The starting design is a nanobody set against a DUF6471 domain-containing protein from Sphingomonadales.

Target: MPVSYQMPSDRREWQHFVRAYLKAIMLLRGFTYQTLSEALSSKLGVEMHADQLRKLIHRGAFKAEFLLQCAVAMGIESLDMPRFESLTERGKR

Starting design: QVQLQESGGGLVQPGGSLRLSCAASGTVSFFFAAGWYRQAPGKERELVASIFFSGIIEYAESVEGRFTISRDNVKNTLYLQMNSLKPEDTAMYYCRDEVDDSWGQGTQVTVSS

Computed backbone of the complex, before any changes:
Amino acid sequence: MPVSYQMPSDRREWQHFVRAYLKAIMLLRGFTYQTLSEALSSKLGVEMHADQLRKLIHRGAFKAEFLLQCAVAMGIESLDMPRFESLTERGKR
Amino acid sequence: QVQLQESGGGLVQPGGSLRLSCAASGTVSFFFAAGWYRQAPGKERELVASIFFSGIIEYAESVEGRFTISRDNVKNTLYLQMNSLKPEDTAMYYCRDEVDDSWGQGTQVTVSS
């Protein structure tokens, strides 16, 4: 039963959105910043200390390749897209 | 900053039911990952149920089959339906924004014979 979200309207809102998205995936898969750091290193050779990961993810300005690296490190084969409010609802306004 | 307000607690007899509500100030993060926790006197706070943006739901074994977590997208409200309540369910119940690590003030549930 996915939640519909209001569409982010500027860079800061998009940054908050992607932070929340990646953090929620980590929680769902049972990863902490420490275990994600270990998985990035062991599976991908990406060296990033847990504190660096926390700061990068918190800022929400990471690149798409970083998101995919995290997904691969967490063993994820597909990413669920959050559902946004209908564009038809905007059109009625 | 997320603000969370629980309600719906009270005194109930064993076997009874309660529905807890958690009203959230409009925030993107709350409904990515949210949960209900409880803390009984003298015990550590424990996870009761969590719900994720994908619709995945997780329950503590002690409440599975009796409690149901849900949410209302329009009202930005998280719910916990608690059925077949037992004295061991007596606790302060908290909602939590798992992404933001924000907590409500709690609502007391007391189950006594």
């Amino acid at each position: 039963m996915p939640v519909s979200y209001q569409m982010p309207s500027d860079r800061r809102e998009w940054q908050h959105f992607v932070r929340a998205y990646l953090k929620a995936i980590m929680l769902l898969r049972g990863f902490t910043y420490q275990t994600l750091s270990e998985a990035l290193s062991s599976k991908l050779g990406v060296e990033m200390h847990a504190d660096q990961l926390r700061k990068l993810i918190h800022r929400g300005a990471f690149k798409a390749e970083f998101l995919l690296q995290c997904a691969v490190a967490m063993g994820i084969e597909s990413l669920d897209m959050p559902r946004f409010e209908s564009l038809t609802e905007r059109g009625k306004r | 900053q997320v603000q969370l307000q629980e309600s719906g607690g009270g005194l109930v007899q064993p076997g009874g039911s309660l529905r807890l509500s958690c009203a959230a100030s409009g925030t993107v993060s709350f409904f990515f990952a949210a949960g209900w926790y409880r803390q009984a006197p003298g015990k550590e706070r424990e996870l009761v149920a969590s719900i994720f943006f994908s619709g995945i739901i997780e329950y503590a074994e002690s409440v599975e089959g009796r409690f149901t977590i849900s949410r209302d997208n329009v009202k930005n409200t998280l719910y916990l339906q608690m059925n077949s309540l037992k004295p061991e369910d007596t606790a302060m119940y908290y909602c939590r924004d798992e992404v933001d690590d924000s907590w409500g003030q709690g609502t007391q549930v007391t189950v006594s014979s």

Residues are numbered sequentially along each chain, with no antibody numbering scheme. All structures and binding effects described here are computed, and none has been measured in an experiment.

The nanobody sits on a largely hydrophobic helical surface and the loops beside it. In CDR1, F31 rests on target Y5, while F32 lies against target Y5, F17, A20, Y21 and A24. In CDR2, F52 covers target L27 and L28, and F53 spans target Y21, A24, I25, D80 and P82. Nearby, binder S54 meets target D80 and binder I56 meets target L28. CDR3 places V99 against target A20, K23 and A24, and framework R71 touches target V3.

## Mutant 1: F52→L and G55→F

This pair of CDR2 mutations is predicted to impair binding. Binder F52 normally covers target L27 and L28, while binder G55 only grazes target M1. The mutant has no reliable pose, so its contacts are unknown. Leucine may cover the target's leucines less well, or a ring in place of flexible glycine may strain the loop. The two effects cannot be separated, and we keep the starting design.

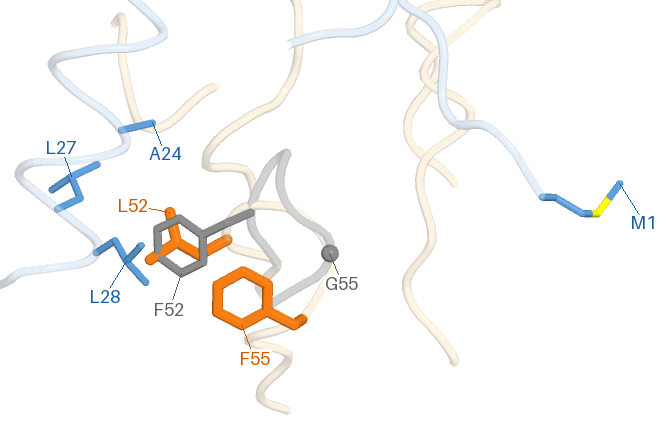
Binder F52→L and G55→F near target M1, A24, L27 and L28, with old side chains in gray, new ones in orange and target residues in blue. These views use one predicted model apiece and draw its polar contacts as dashes; the text follows the consensus of the predictions, so the two can differ.

## Mutant 2: F32→V

With F32→V in CDR1, predicted affinity is lower, and the model cannot place the binder with confidence. The original ring bridges target Y5 and the helical patch of F17, A20, Y21 and A24. Valine is also hydrophobic, but probably too short to span that surface. F32 stays.

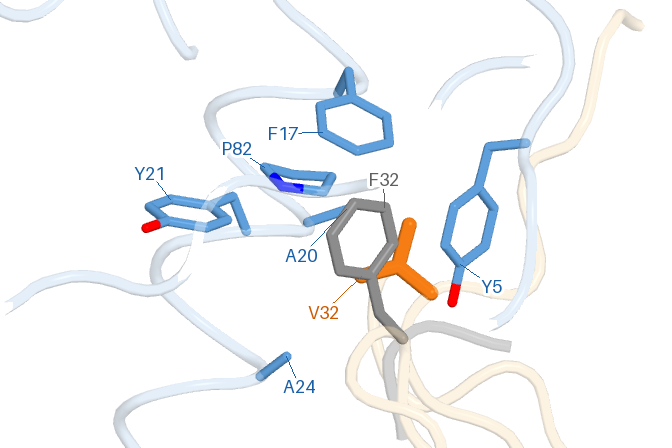
Binder F32→V with target Y5, F17, A20, Y21 and A24.

## Mutant 3: F53→T and E98→F

Combining F53→T in CDR2 with E98→F in CDR3 gives a poorer predicted binder, again without a dependable pose. Binder F53 fills the space between target Y21, A24, I25, D80 and P82, whereas binder E98 hardly reaches target L27. Losing the well-packed ring is the likelier cause, though this mutant alone cannot establish that. Neither mutation is kept.

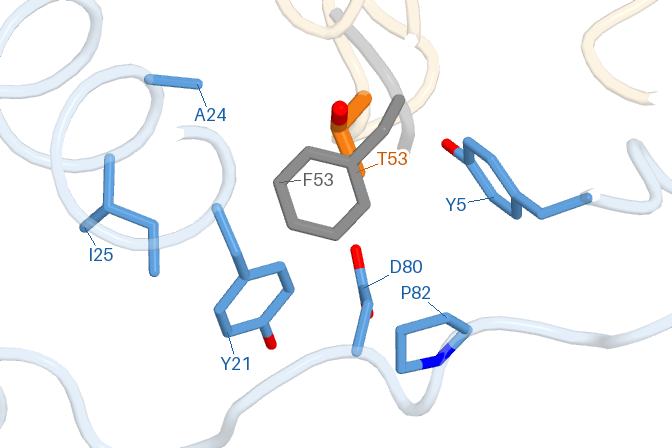
Binder F53→T among target Y21, A24, I25, D80 and P82.

## Mutant 4: V28→T

Computed binding goes up with V28→T in CDR1. The valine only brushes target Y5 and F17, but the threonine packs against Y5, and binder F31 gains contact with target S4. Threonine has nearly the shape of valine, with a hydroxyl replacing a methyl group. That may suit a partly exposed edge and help CDR1 settle against the target's N-terminal loop. This becomes the best design so far.

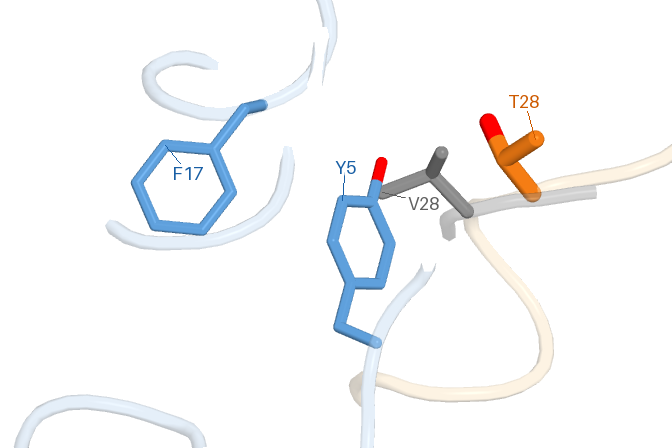
Binder V28→T beside target Y5 and F17.

## Mutant 5: D101→E

Lengthening this acidic CDR3 side chain with D101→E leaves predicted affinity about the same. The aspartate has no stable contact with the target, while the glutamate reaches far enough to form a salt bridge with target K23. Exposed salt bridges often bring little net benefit, because both charges give up water and freedom of movement to pair. That may apply here, and D101 is retained.

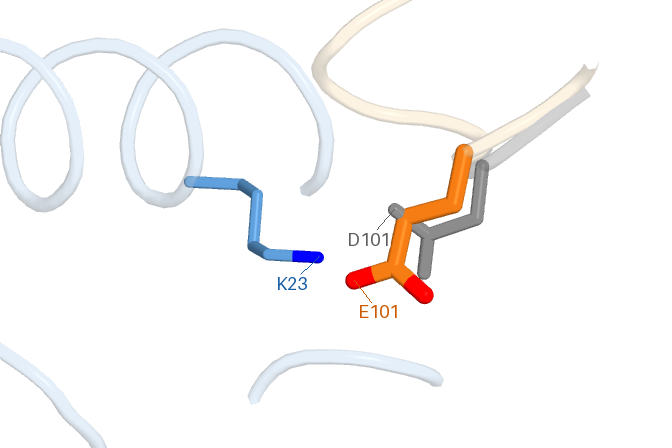
Binder D101→E and target K23.

## Mutant 6: F32→G and F52→S

With F32→G and F52→S together, the nanobody is far less likely to bind, by the model, and no trustworthy pose emerges. The mutations remove one ring from target Y5, F17, A20 and Y21 and another from target L27 and L28. Glycine and serine offer almost nothing to cover these hydrophobic patches. We cannot divide the loss between them, and both are discarded.

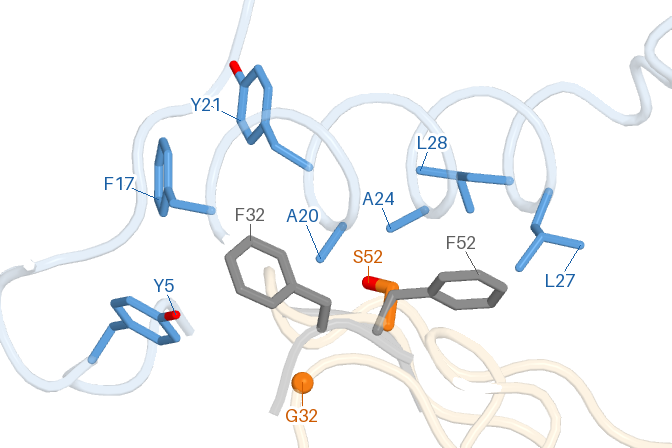
Binder F32→G and F52→S laid onto the earlier design's pose, with target Y5, F17, A20, Y21, L27 and L28.

## Mutant 7: F53→T

On its own, F53→T makes predicted affinity much lower than that of the best design so far. The model again finds no convincing pose. This time the loss belongs to one position: a small, polar threonine presumably cannot replace the ring between target Y21, A24, I25, D80 and P82. The result supports our reading of mutant 3, and F53 remains.

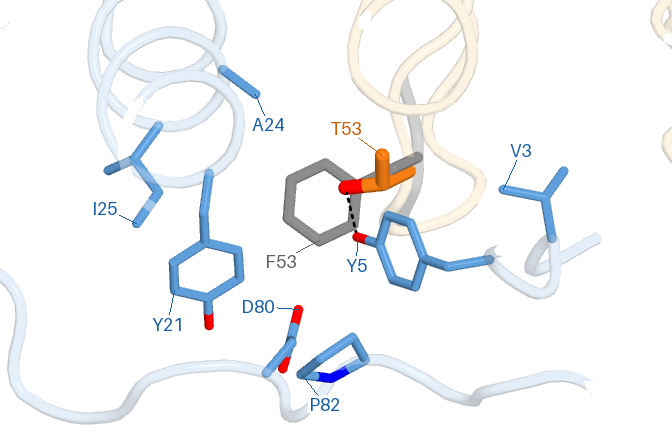
Binder F53→T with target Y21, A24, I25, D80 and P82.

## Mutant 8: F32→Y

Adding a hydroxyl through F32→Y is predicted to impair binding. The tyrosine still lies against target Y5, F17 and A20, but loses Y21. The rest of CDR1 also shifts. Binder F30 picks up target Y5 and Q6, and binder A33 meets target A24, while binder T28 leaves target Y5 and binder F31 leaves target V3 and S4. The site seems to fit phenylalanine closely, with little room for an extra polar group, so F32 is kept.

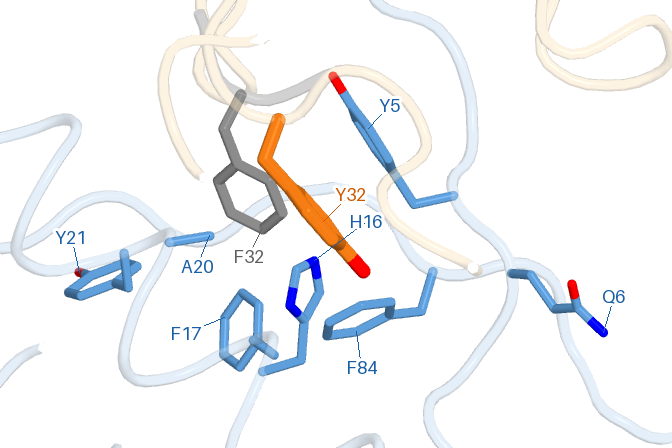
Binder F32→Y near target Y5, Q6, F17, A20 and Y21.

## Mutant 9: E58→K and E98→N

E58→K in CDR2 and E98→N in CDR3 together make a better predicted binder. The glutamate at binder position 58 scarcely touches target L28, but the lysine donates a hydrogen bond to that residue's backbone. Binder position 98 only skims target L27, both before and after.

The new bond is a plausible source of the gain. Removing two negative charges may also help, since this surface carries target R19 and K23. Neither mutation is tested alone, so they share the credit, and both enter the best design so far.

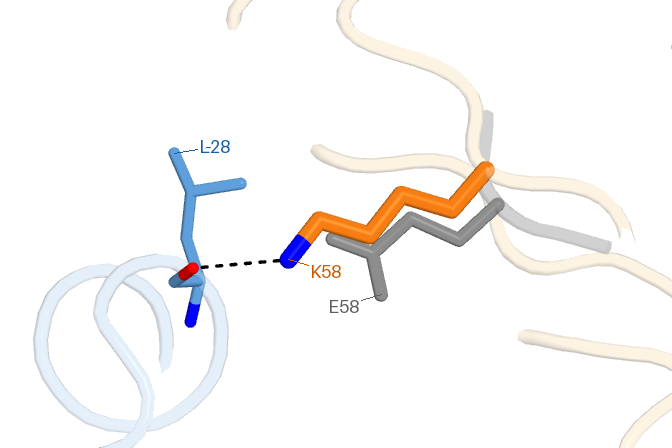
Binder E58→K beside target L28.

## Mutant 10: S29→T and F31→A

Computed binding goes down sharply with the CDR1 pair S29→T and F31→A. The threonine packs on target A20, which the serine only grazes. However, binder F31 by now covers target V3, S4, Y5 and P82, and alanine keeps only Y5. Binder F53 also loses target D80 and P82, and binder D100 loses a salt bridge to target R19. The missing ring may loosen neighbouring contacts, although the threonine could contribute too. The pair is dropped.

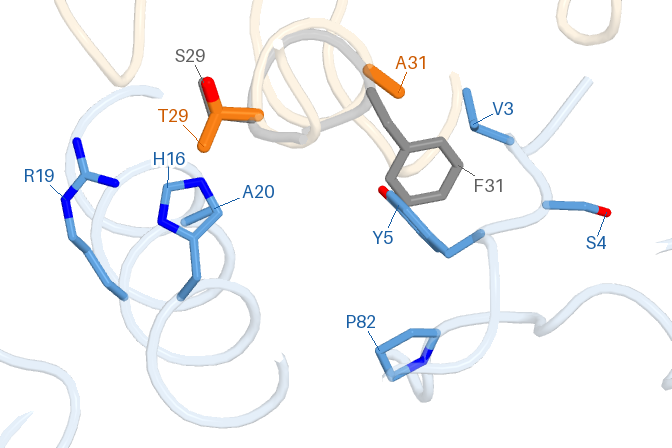
Binder S29→T and F31→A with target V3, S4, Y5, A20 and P82.

## Mutant 11: S29→D

The S29→D mutant is less likely to bind, by the model. The serine's light touch on target A20 gives way to an equally light one on target H16. Binder F30 gains target Y5 and Q6, but binder F31 loses target V3, S4 and P82. The aspartate appears to rearrange CDR1 at the expense of F31 while finding no firm partner itself. S29 stays.

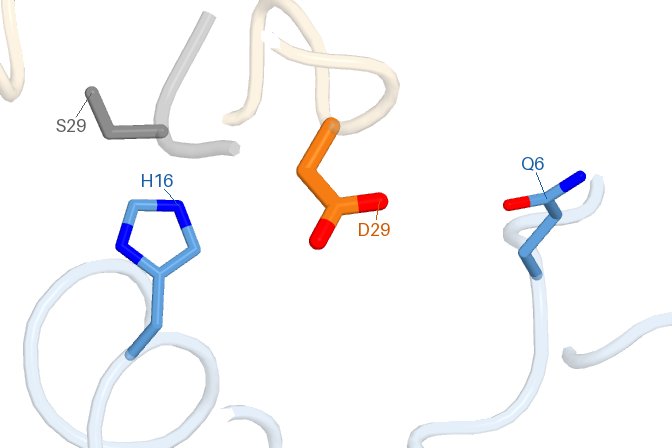
Binder S29→D near target Q6 and H16, with the old binder laid onto the new pose.

## Mutant 12: S54→K

S54→K in CDR2 is predicted to impair binding severely. Lysine might seem a natural partner for target D80, yet it only packs there, as serine does, and forms no salt bridge. Binder N98 gains a backbone hydrogen bond to target K23, while binder F31 loses target V3, S4 and P82. Accommodating the long side chain may shift the nanobody, and the mutation is not kept.

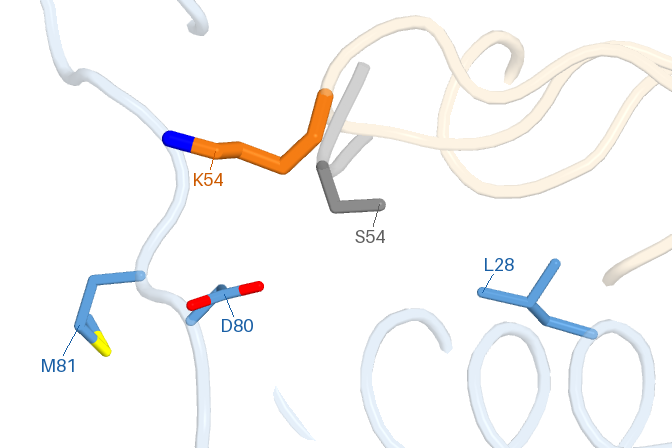
Binder S54→K near target L28, D80 and M81.

## Mutant 13: F32→L

F32→L yields a much poorer predicted binder. The leucine holds on to target Y5 and A20 and touches P82, but gives up the aromatic residues F17 and Y21. Binder F31 also loses target P82. Taken with valine and tyrosine, this suggests that the site needs the flat, nonpolar ring of phenylalanine, so F32 stays. The contacts do not explain why leucine costs more than valine did against the starting design.

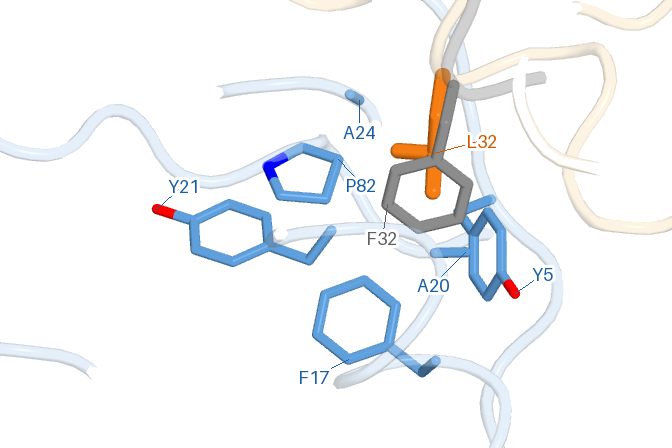
Binder F32→L with target Y5, F17, A20, Y21 and P82.

## Mutant 14: S54→N

Predicted affinity is higher with S54→N. The asparagine keeps the packing against target D80 and adds a hydrogen bond to it, although binder D100 loses its salt bridge with target R19. A compact amide seems to have the reach that serine lacks without the disruptive length of lysine. N54 joins the best design so far.

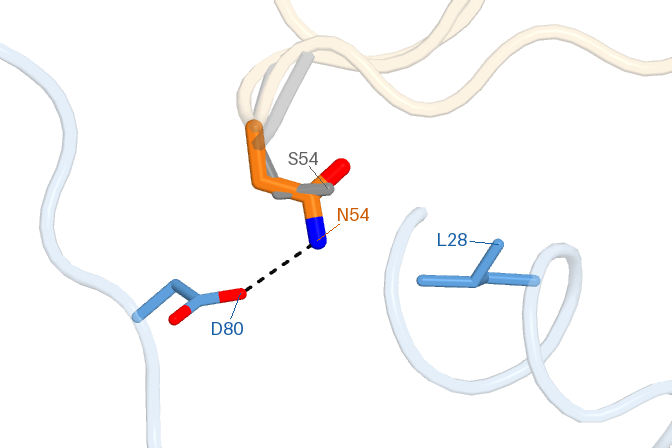
Binder S54→N beside target L28 and D80.

## Mutant 15: F31→V

Computed binding goes down with F31→V. Of the ring's partners, target V3, S4, Y5 and P82, valine retains only Y5. Binder T28 also loses target Y5, binder F53 loses target P82, and binder V99 loses a backbone hydrogen bond to target K23. A small hydrophobic side chain apparently cannot hold the target's two loops as the ring does. F31 is retained.

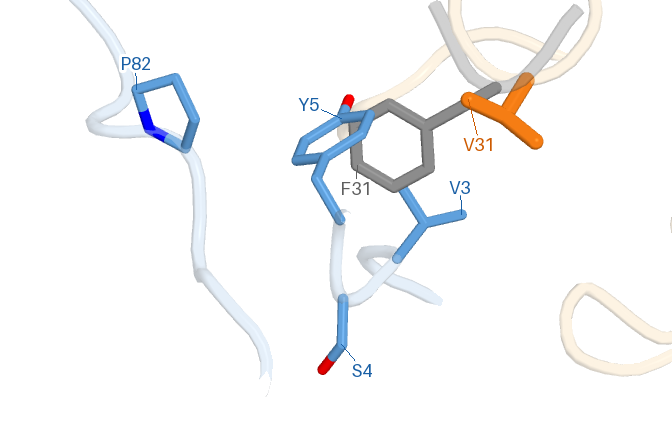
Binder F31→V with target V3, S4, Y5 and P82.

## Mutant 16: F31→G

Removing the side chain altogether, F31→G, also gives a poorer predicted binder. Glycine makes a backbone hydrogen bond to target Y5, but the ring's packing is gone. Binder T28 again loses target Y5, and binder V99 its bond to target K23. One hydrogen bond does not seem to replace a broad packed surface, so F31 stays. The drop is smaller than in mutant 10, which hints that S29→T added to that loss.

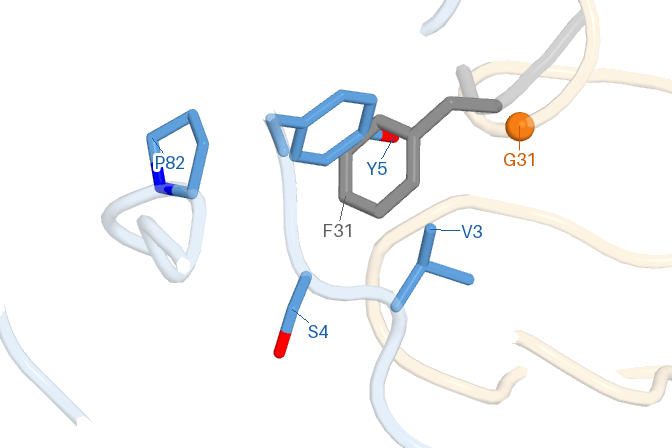
Binder F31→G with target V3, S4, Y5 and P82.

## What this target wants from a binder

The best design overall is mutant 14, carrying V28→T, S54→N, E58→K and E98→N. Its predicted affinity is much higher than that of the starting design, and its modelled interface is moderately confident.

Final design: QVQLQESGGGLVQPGGSLRLSCAASGTTSFFFAAGWYRQAPGKERELVASIFFNGIIKYAESVEGRFTISRDNVKNTLYLQMNSLKPEDTAMYYCRDNVDDSWGQGTQVTVSS

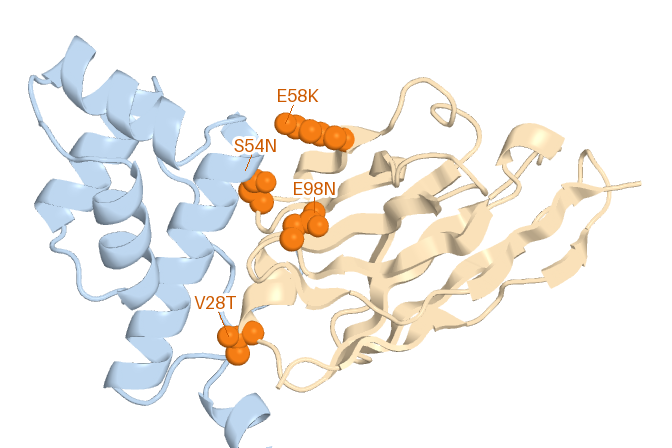
The whole final complex, with the target in pale blue, the binder in pale orange and side chains that differ from the start as orange spheres.

The predictions favor a core of phenylalanines. Binder F31 covers target V3, S4, Y5 and P82, binder F32 covers target Y5, F17, A20, Y21 and A24, and binder F53 bridges target Y21, A24 and I25 to D80 and P82. Binder F52, on target L27 and L28, also looks worth keeping, though it is never mutated alone. Binder I56 and V99 extend the packing along the helical surface, and framework R71 and N73 rest on target V3.

Around this core, the model favors polar side chains whose length matches a nearby partner. In the final design, binder T28 forms a hydrogen bond with target Y5, and binder N54 forms one with target D80. Binder K58, tested only alongside N98, bonds to the backbone of target L28.

The predictions argue against shrinking the core rings, adding a hydroxyl at binder position 32, or placing aspartate at 29 or lysine at 54. An added salt bridge to target K23 brings no clear predicted gain. New contacts at the rim appear to help only when the aromatic core stays in place.